Side-chain replacements in a minibinder against a Comamonadaceae low-complexity protein

The target is a low-complexity protein from Comamonadaceae, possibly a single domain of it: MSAELLSLGAGLGETFEAQDFSGGHYAKAFLGGGIFTRCNWGGADLREADAREAVFDQCDLGGALFAGVNLRHAVFNRCKLDHADFRGANLHATTFNECDLTHAQFGDAWMGMAKLHACVLDHAGMQRVQFDATLLSKCRLIDVNADQSRWTHTVVSECDLDQMTWMGAPMTRVVFSNVSLRNKHFGGGNYASCQFSRADLSGSSFAGAHLAQCNFQGSTLDGCDFSEVDAPHAVFCEVAGESVRFGKARLHQALFTQAALPGANFAAAHLHQCHFAQARLPRALFVQADCTYVDFKHADLQGADLRDAKLFRTAFHGALLQDAQITDRTQALGTDADLARAEQWAPA

The starting minibinder has this sequence: MSEKEIFDLGDFIVFILKDKENGKLLFAWVNPEDNEAEVSSPRDPVKEYDDVEYEEEDGKHYLKFKNDEDEIIIEVDEDDVEIRR

All structures and binding effects described here are computed, and none has been measured.

The first variant carries S40D, in strand 4 of the binder, where the serine only grazes the target's T95 and K115. Predicted affinity falls, and the starting design remains the template, the best design so far and the one on which the next variant is built. No reliable bound arrangement emerges for this variant. An aspartate might seem a good partner for the nearby lysine, but the cost of stripping water from its charge may outweigh any attraction.

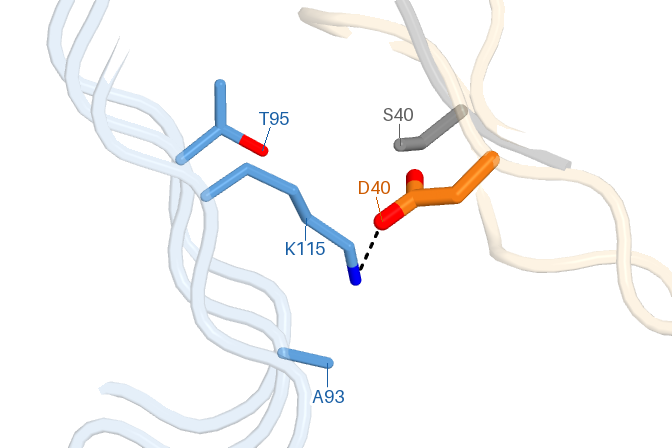
S40D, with the old side chain in gray, the new one in orange and target residues A93, T95 and K115 in blue. These views use one predicted model apiece and draw its polar contacts as dashes; the discussion ignores those that don't recur across predictions.

W29Q replaces a tryptophan in strand 3 that lies against the target's M113, K115, A133, T134 and L135. Predicted affinity rises, and this variant becomes the template. The glutamine keeps contact with M113 and K115 and adds a hydrogen bond to the backbone of A133. The site probably suits a smaller side chain with a polar partner better than a bulky ring, even though the ring touches more of the target.

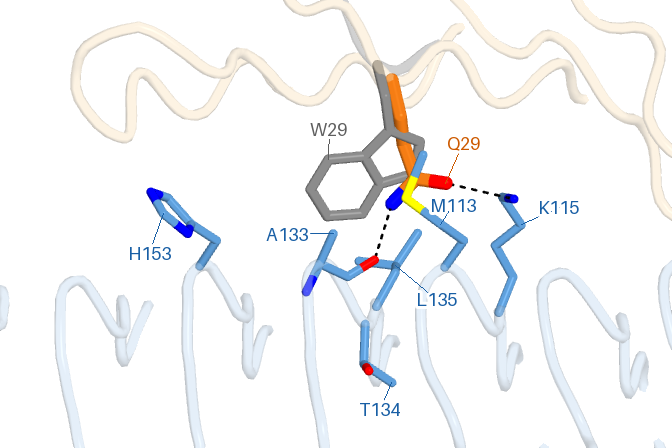
W29Q beside target residues M113, K115, A133, T134 and L135.

R43D reverses the charge of a binder loop residue that forms a salt bridge with the target's D57. The result is a fall in predicted affinity, so the arginine stays. The aspartate makes only faint contact with the target's N77. The bridge is gone, and a negative charge in the neighborhood of D57 is likely to be unfavorable in itself.

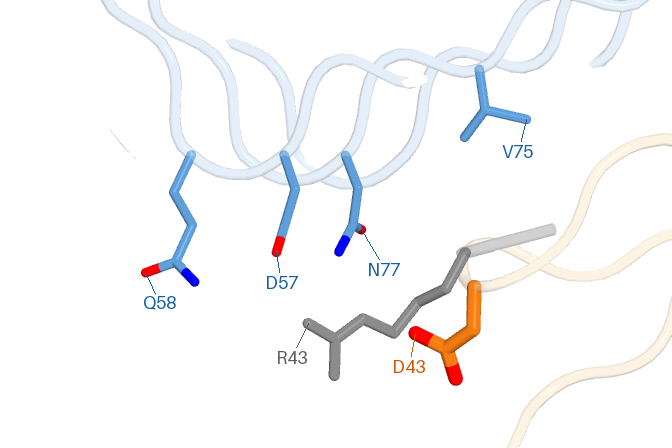
R43D with target residues D57, Q58, V75 and N77.

In strand 4, E38Y replaces a glutamate that rests against the target's M113 and forms a salt bridge with its K115. Predicted affinity rises, and the template now carries both Q29 and Y38. The tyrosine keeps the M113 contact and gives up the bridge. Aromatic rings pair well with methionine side chains, so better packing plausibly more than repays the lost charge pair.

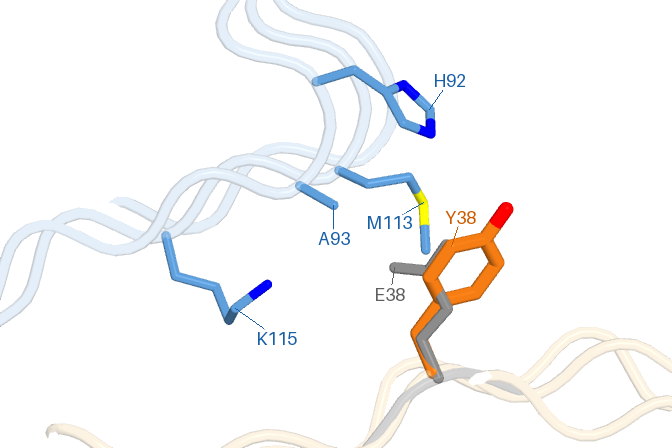
E38Y with target residues H92, A93, M113 and K115.

R43F returns to the loop arginine, which in the model of the current template sits near the like charge of the target's R78. Predicted affinity is essentially unchanged, and the template is kept. The phenylalanine lies against the target's N77, and binder P45 gains contact with target H73. Elsewhere, binder F7 and V14 lose contact with target S177 and V155, respectively, and a backbone hydrogen bond from binder D8 to target Q195 disappears. Gains and losses may cancel, and a positive charge at position 43 appears dispensable in this template.

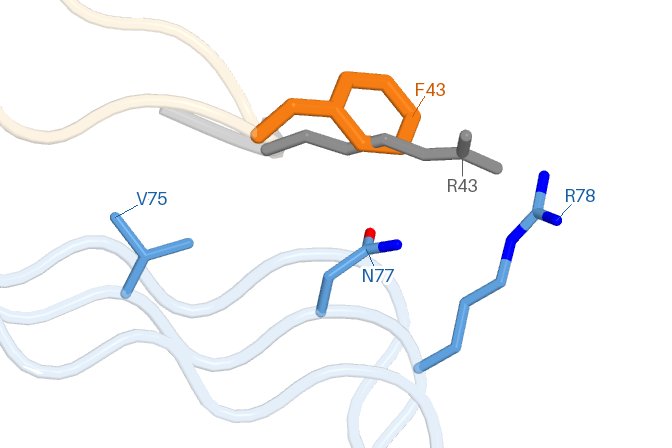
R43F with target residues V75, N77 and R78.

F12H alters a loop phenylalanine that nestles against the target's M113, A133 and H153. Predicted affinity falls sharply, and F12 is retained. The histidine only brushes those residues, and the same contacts of binder F7, D8 and V14 are lost as with R43F. Because those losses came with no net penalty there, the likelier cause is local: a smaller, more polar ring covers this largely nonpolar patch poorly.

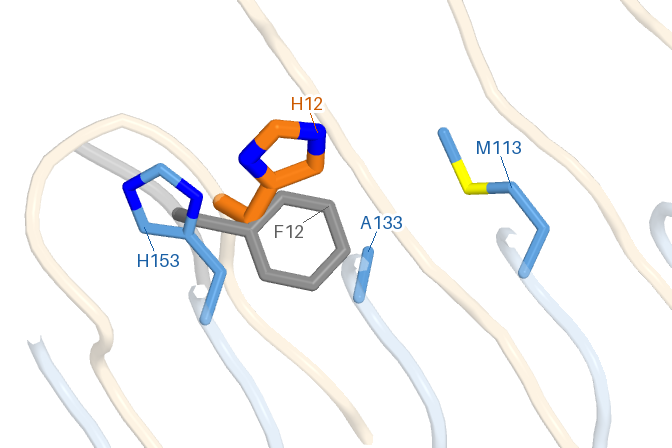
F12H with target residues M113, A133 and H153.

R43E puts a glutamate in place of the arginine lying near the target's R78. A large fall in predicted affinity follows, leaving the template as it is. The glutamate forms no bridge to R78 and merely skims the target's V75, N77 and V55, while the D8 and V14 contacts of the binder are again lost. Both acids fare badly at this position and neutral phenylalanine is tolerated, which suggests that negative charge is the problem, perhaps because target D57 is nearby.

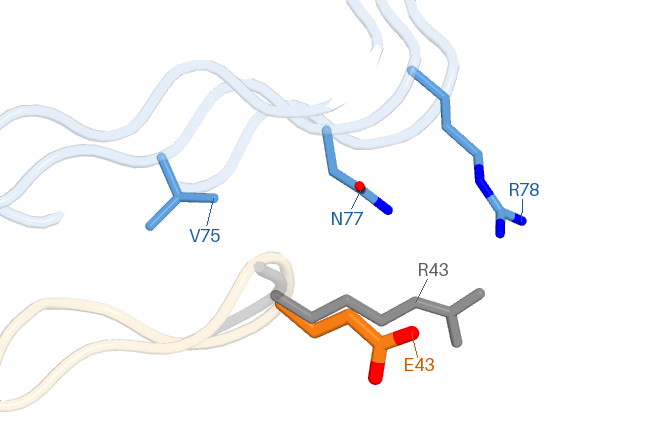
R43E with target residues V75, N77 and R78.

F7I/I16V changes two nonpolar residues together. F7, in strand 1, contacts the target's V155, S157 and S177, and I16, in strand 2, contacts its L135. Predicted affinity falls steeply, and neither replacement is kept. The variant cannot be placed on the target with confidence. Both new side chains are smaller and may leave gaps against the target's strands, but their shares of the loss cannot be separated.

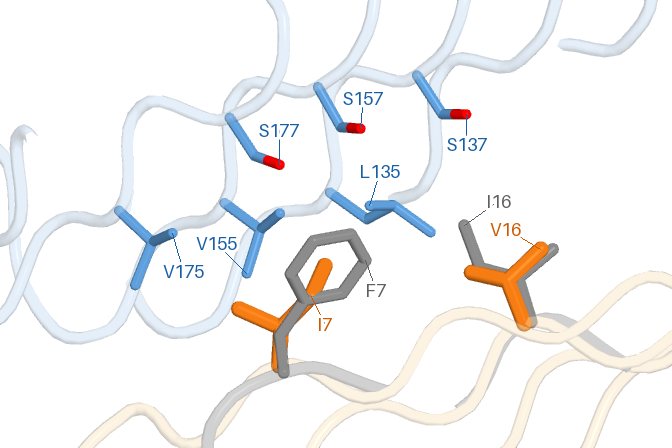
F7I/I16V laid onto the template's pose, with target residues L135, S137, V155, S157, V175 and S177.

F7I/Y38L pairs the same strand 1 replacement with a leucine in place of the tyrosine that rests on the target's M113. Here too predicted affinity falls a long way, and the template stands. There is no dependable model of the complex from which to read contacts. F7I is common to both double variants and is a natural suspect, although removing the ring at position 38 could also matter.

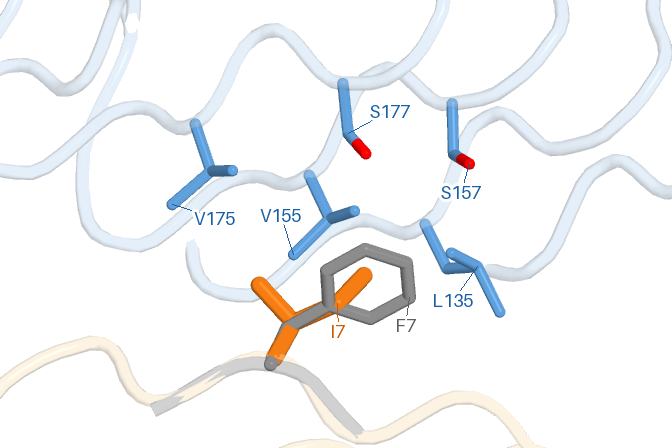
F7I from the F7I/Y38L variant, laid onto the template's pose, with target residues L135, V155, S157, V175 and S177.

E5K reverses a charge in strand 1, where the glutamate sits close to another acid, the target's E158. Predicted affinity falls sharply, so E5 stays. The lysine does lie against E158 and forms a salt bridge with it, while binder P45 loses contact with the target's V55 and V75. The local contacts do not explain the result. A shift in how the binder sits may contribute, which is a reason to check the whole interface when judging a new charge pair.

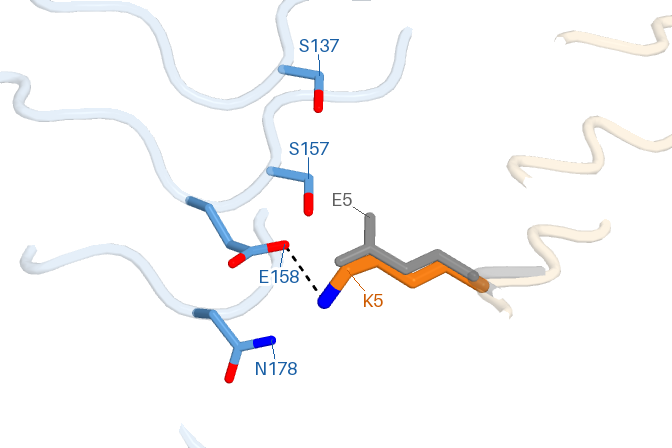
E5K with target residues S137, S157, E158 and N178.

In strand 3, L25S replaces a leucine that leans on the target's H117. The fall in predicted affinity is large, and the leucine is retained. Serine hardly reaches H117, and binder P45 loses its contact with target V75. A histidine ring offers a flat face for packing, which a short polar side chain probably cannot cover.

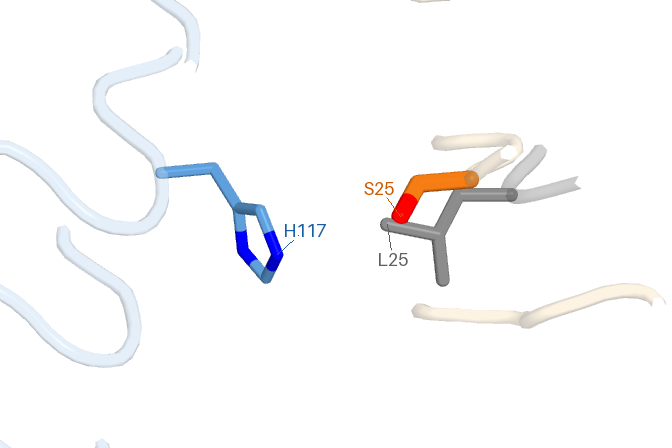
L25S beside target residue H117.

D11T/Q29D removes an acid from a loop and adds one to strand 3. D11 has a hydrogen bond to the target's H153 and a salt bridge with its R173. Q29, in this template, lies against target M113 and K115, with hydrogen bonds to K115 and to the backbone of M113 and A133. Predicted affinity rises, and both replacements enter the template. D29 forms a salt bridge with K115, whereas T11 only grazes H153. The D8 and V14 contacts of the binder are lost, as is a hydrogen bond from binder E48 to target H73. The new bridge is a plausible source of the gain, but this variant alone cannot assign the credit.

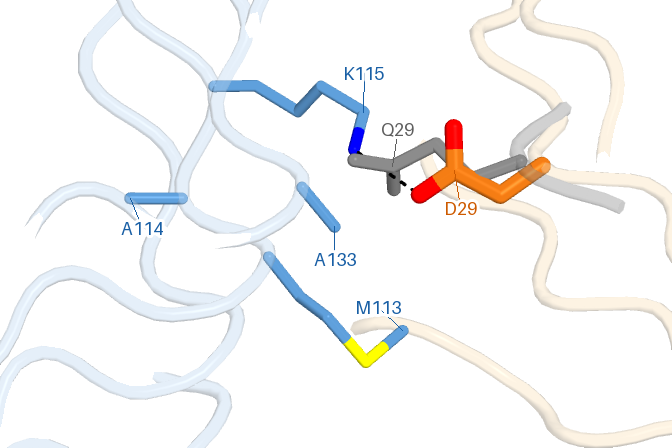
Q29D from the D11T/Q29D variant, with target residues M113, A114, K115 and A133.

D29Q restores glutamine in place of the aspartate that bridges to the target's K115, leaving binder T11 as it is. Predicted affinity falls, and the template keeps D29. The glutamine again contacts target M113 and K115, with hydrogen bonds to K115 and the A133 backbone. Binder F12, V14 and E48 gain contacts, while binder E5 loses its hydrogen bond to target S157 and binder F7 loses target S177. This comparison isolates position 29: with T11 present, aspartate is preferred, probably for its charge pair. Whether D11T helps by itself remains open.

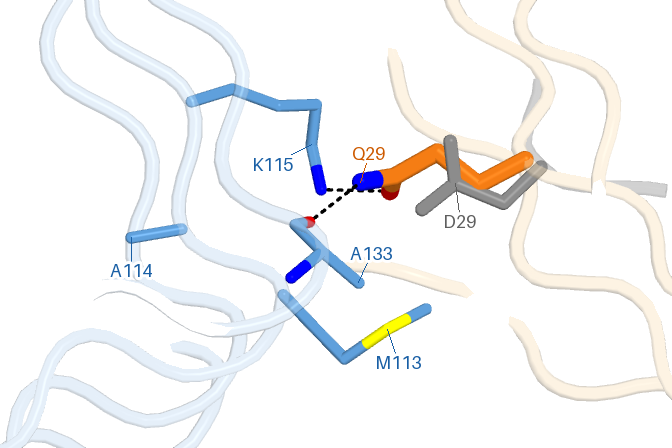
D29Q with target residues M113, A114, K115 and A133.

F7I/P45G changes the phenylalanine on the target's V155, S157 and S177 together with a loop proline that rests on its E53, V55 and V75. Predicted affinity falls steeply, and the template is unchanged. The bound arrangement is too uncertain to interpret. Glycine would remove the proline's packing surface and loosen the loop, so either replacement could be responsible. Every variant containing F7I fares much worse than its template, but none tests it alone.

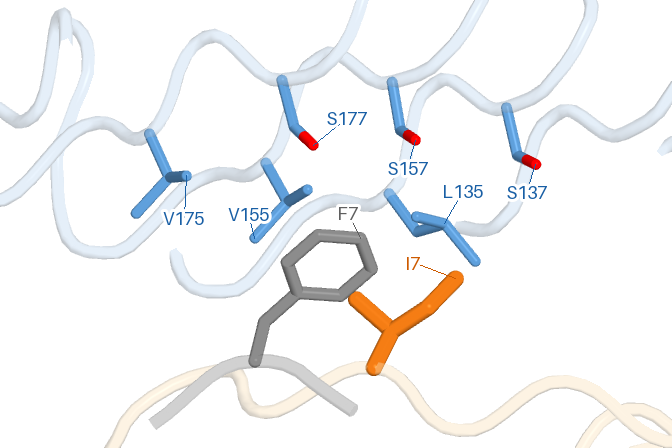
F7I from the F7I/P45G variant, with target residues L135, S137, V155, S157, V175 and S177.

The best design of the series differs from the start by D11T/W29D/E38Y. Its predicted affinity is far higher than that of the starting design, and its interface is modelled with confidence.

Its sequence is: MSEKEIFDLGTFIVFILKDKENGKLLFADVNPEDNEAYVSSPRDPVKEYDDVEYEEEDGKHYLKFKNDEDEIIIEVDEDDVEIRR

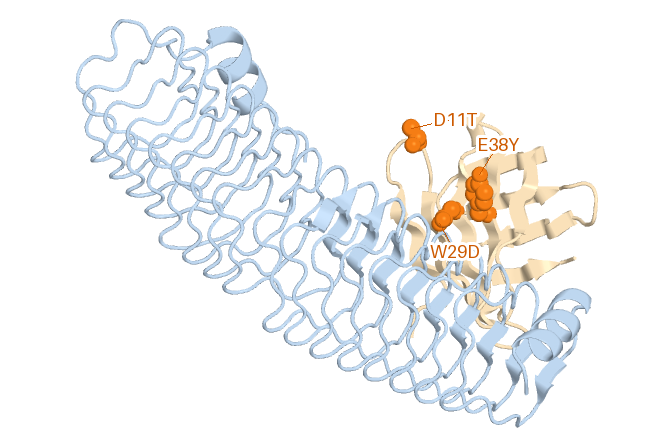
The final complex, with the target in pale blue, the binder in pale orange and the side chains that differ from the start as orange spheres.

The predictions favor a binder that lays substantial nonpolar side chains across the target's strands and adjoining loops. Binder F7 covers target V155, S157 and S177, binder L9 covers H153, V155 and V175, and binder F12 covers A133 and H153. Beside them, the binder's I16, L25 and F27 together cover the target's K115, H117 and L135. The evidence is most direct for phenylalanine at 12 and leucine at 25. Support for F7, I16 and the loop residue P45 comes only from paired replacements, and the roles of L9, F27, P42 and V46 are inferred from contacts alone.

Around the target's M113 and K115, the predictions favor a small acid at binder position 29 to pair with the lysine and a tyrosine at 38 to rest on the methionine. Binder position 43 accepts arginine, which bridges to target D57 in the final model, and phenylalanine does about as well in an earlier template. At binder position 5, glutamate, hydrogen bonded to target S157, is preferred to lysine despite the neighboring target E158. The changes to avoid, by these predictions, are smaller or more polar side chains at the tested packing positions 7, 12, 16, 25 and 45, tryptophan at 29, lysine at 5, and acids at 40 or 43.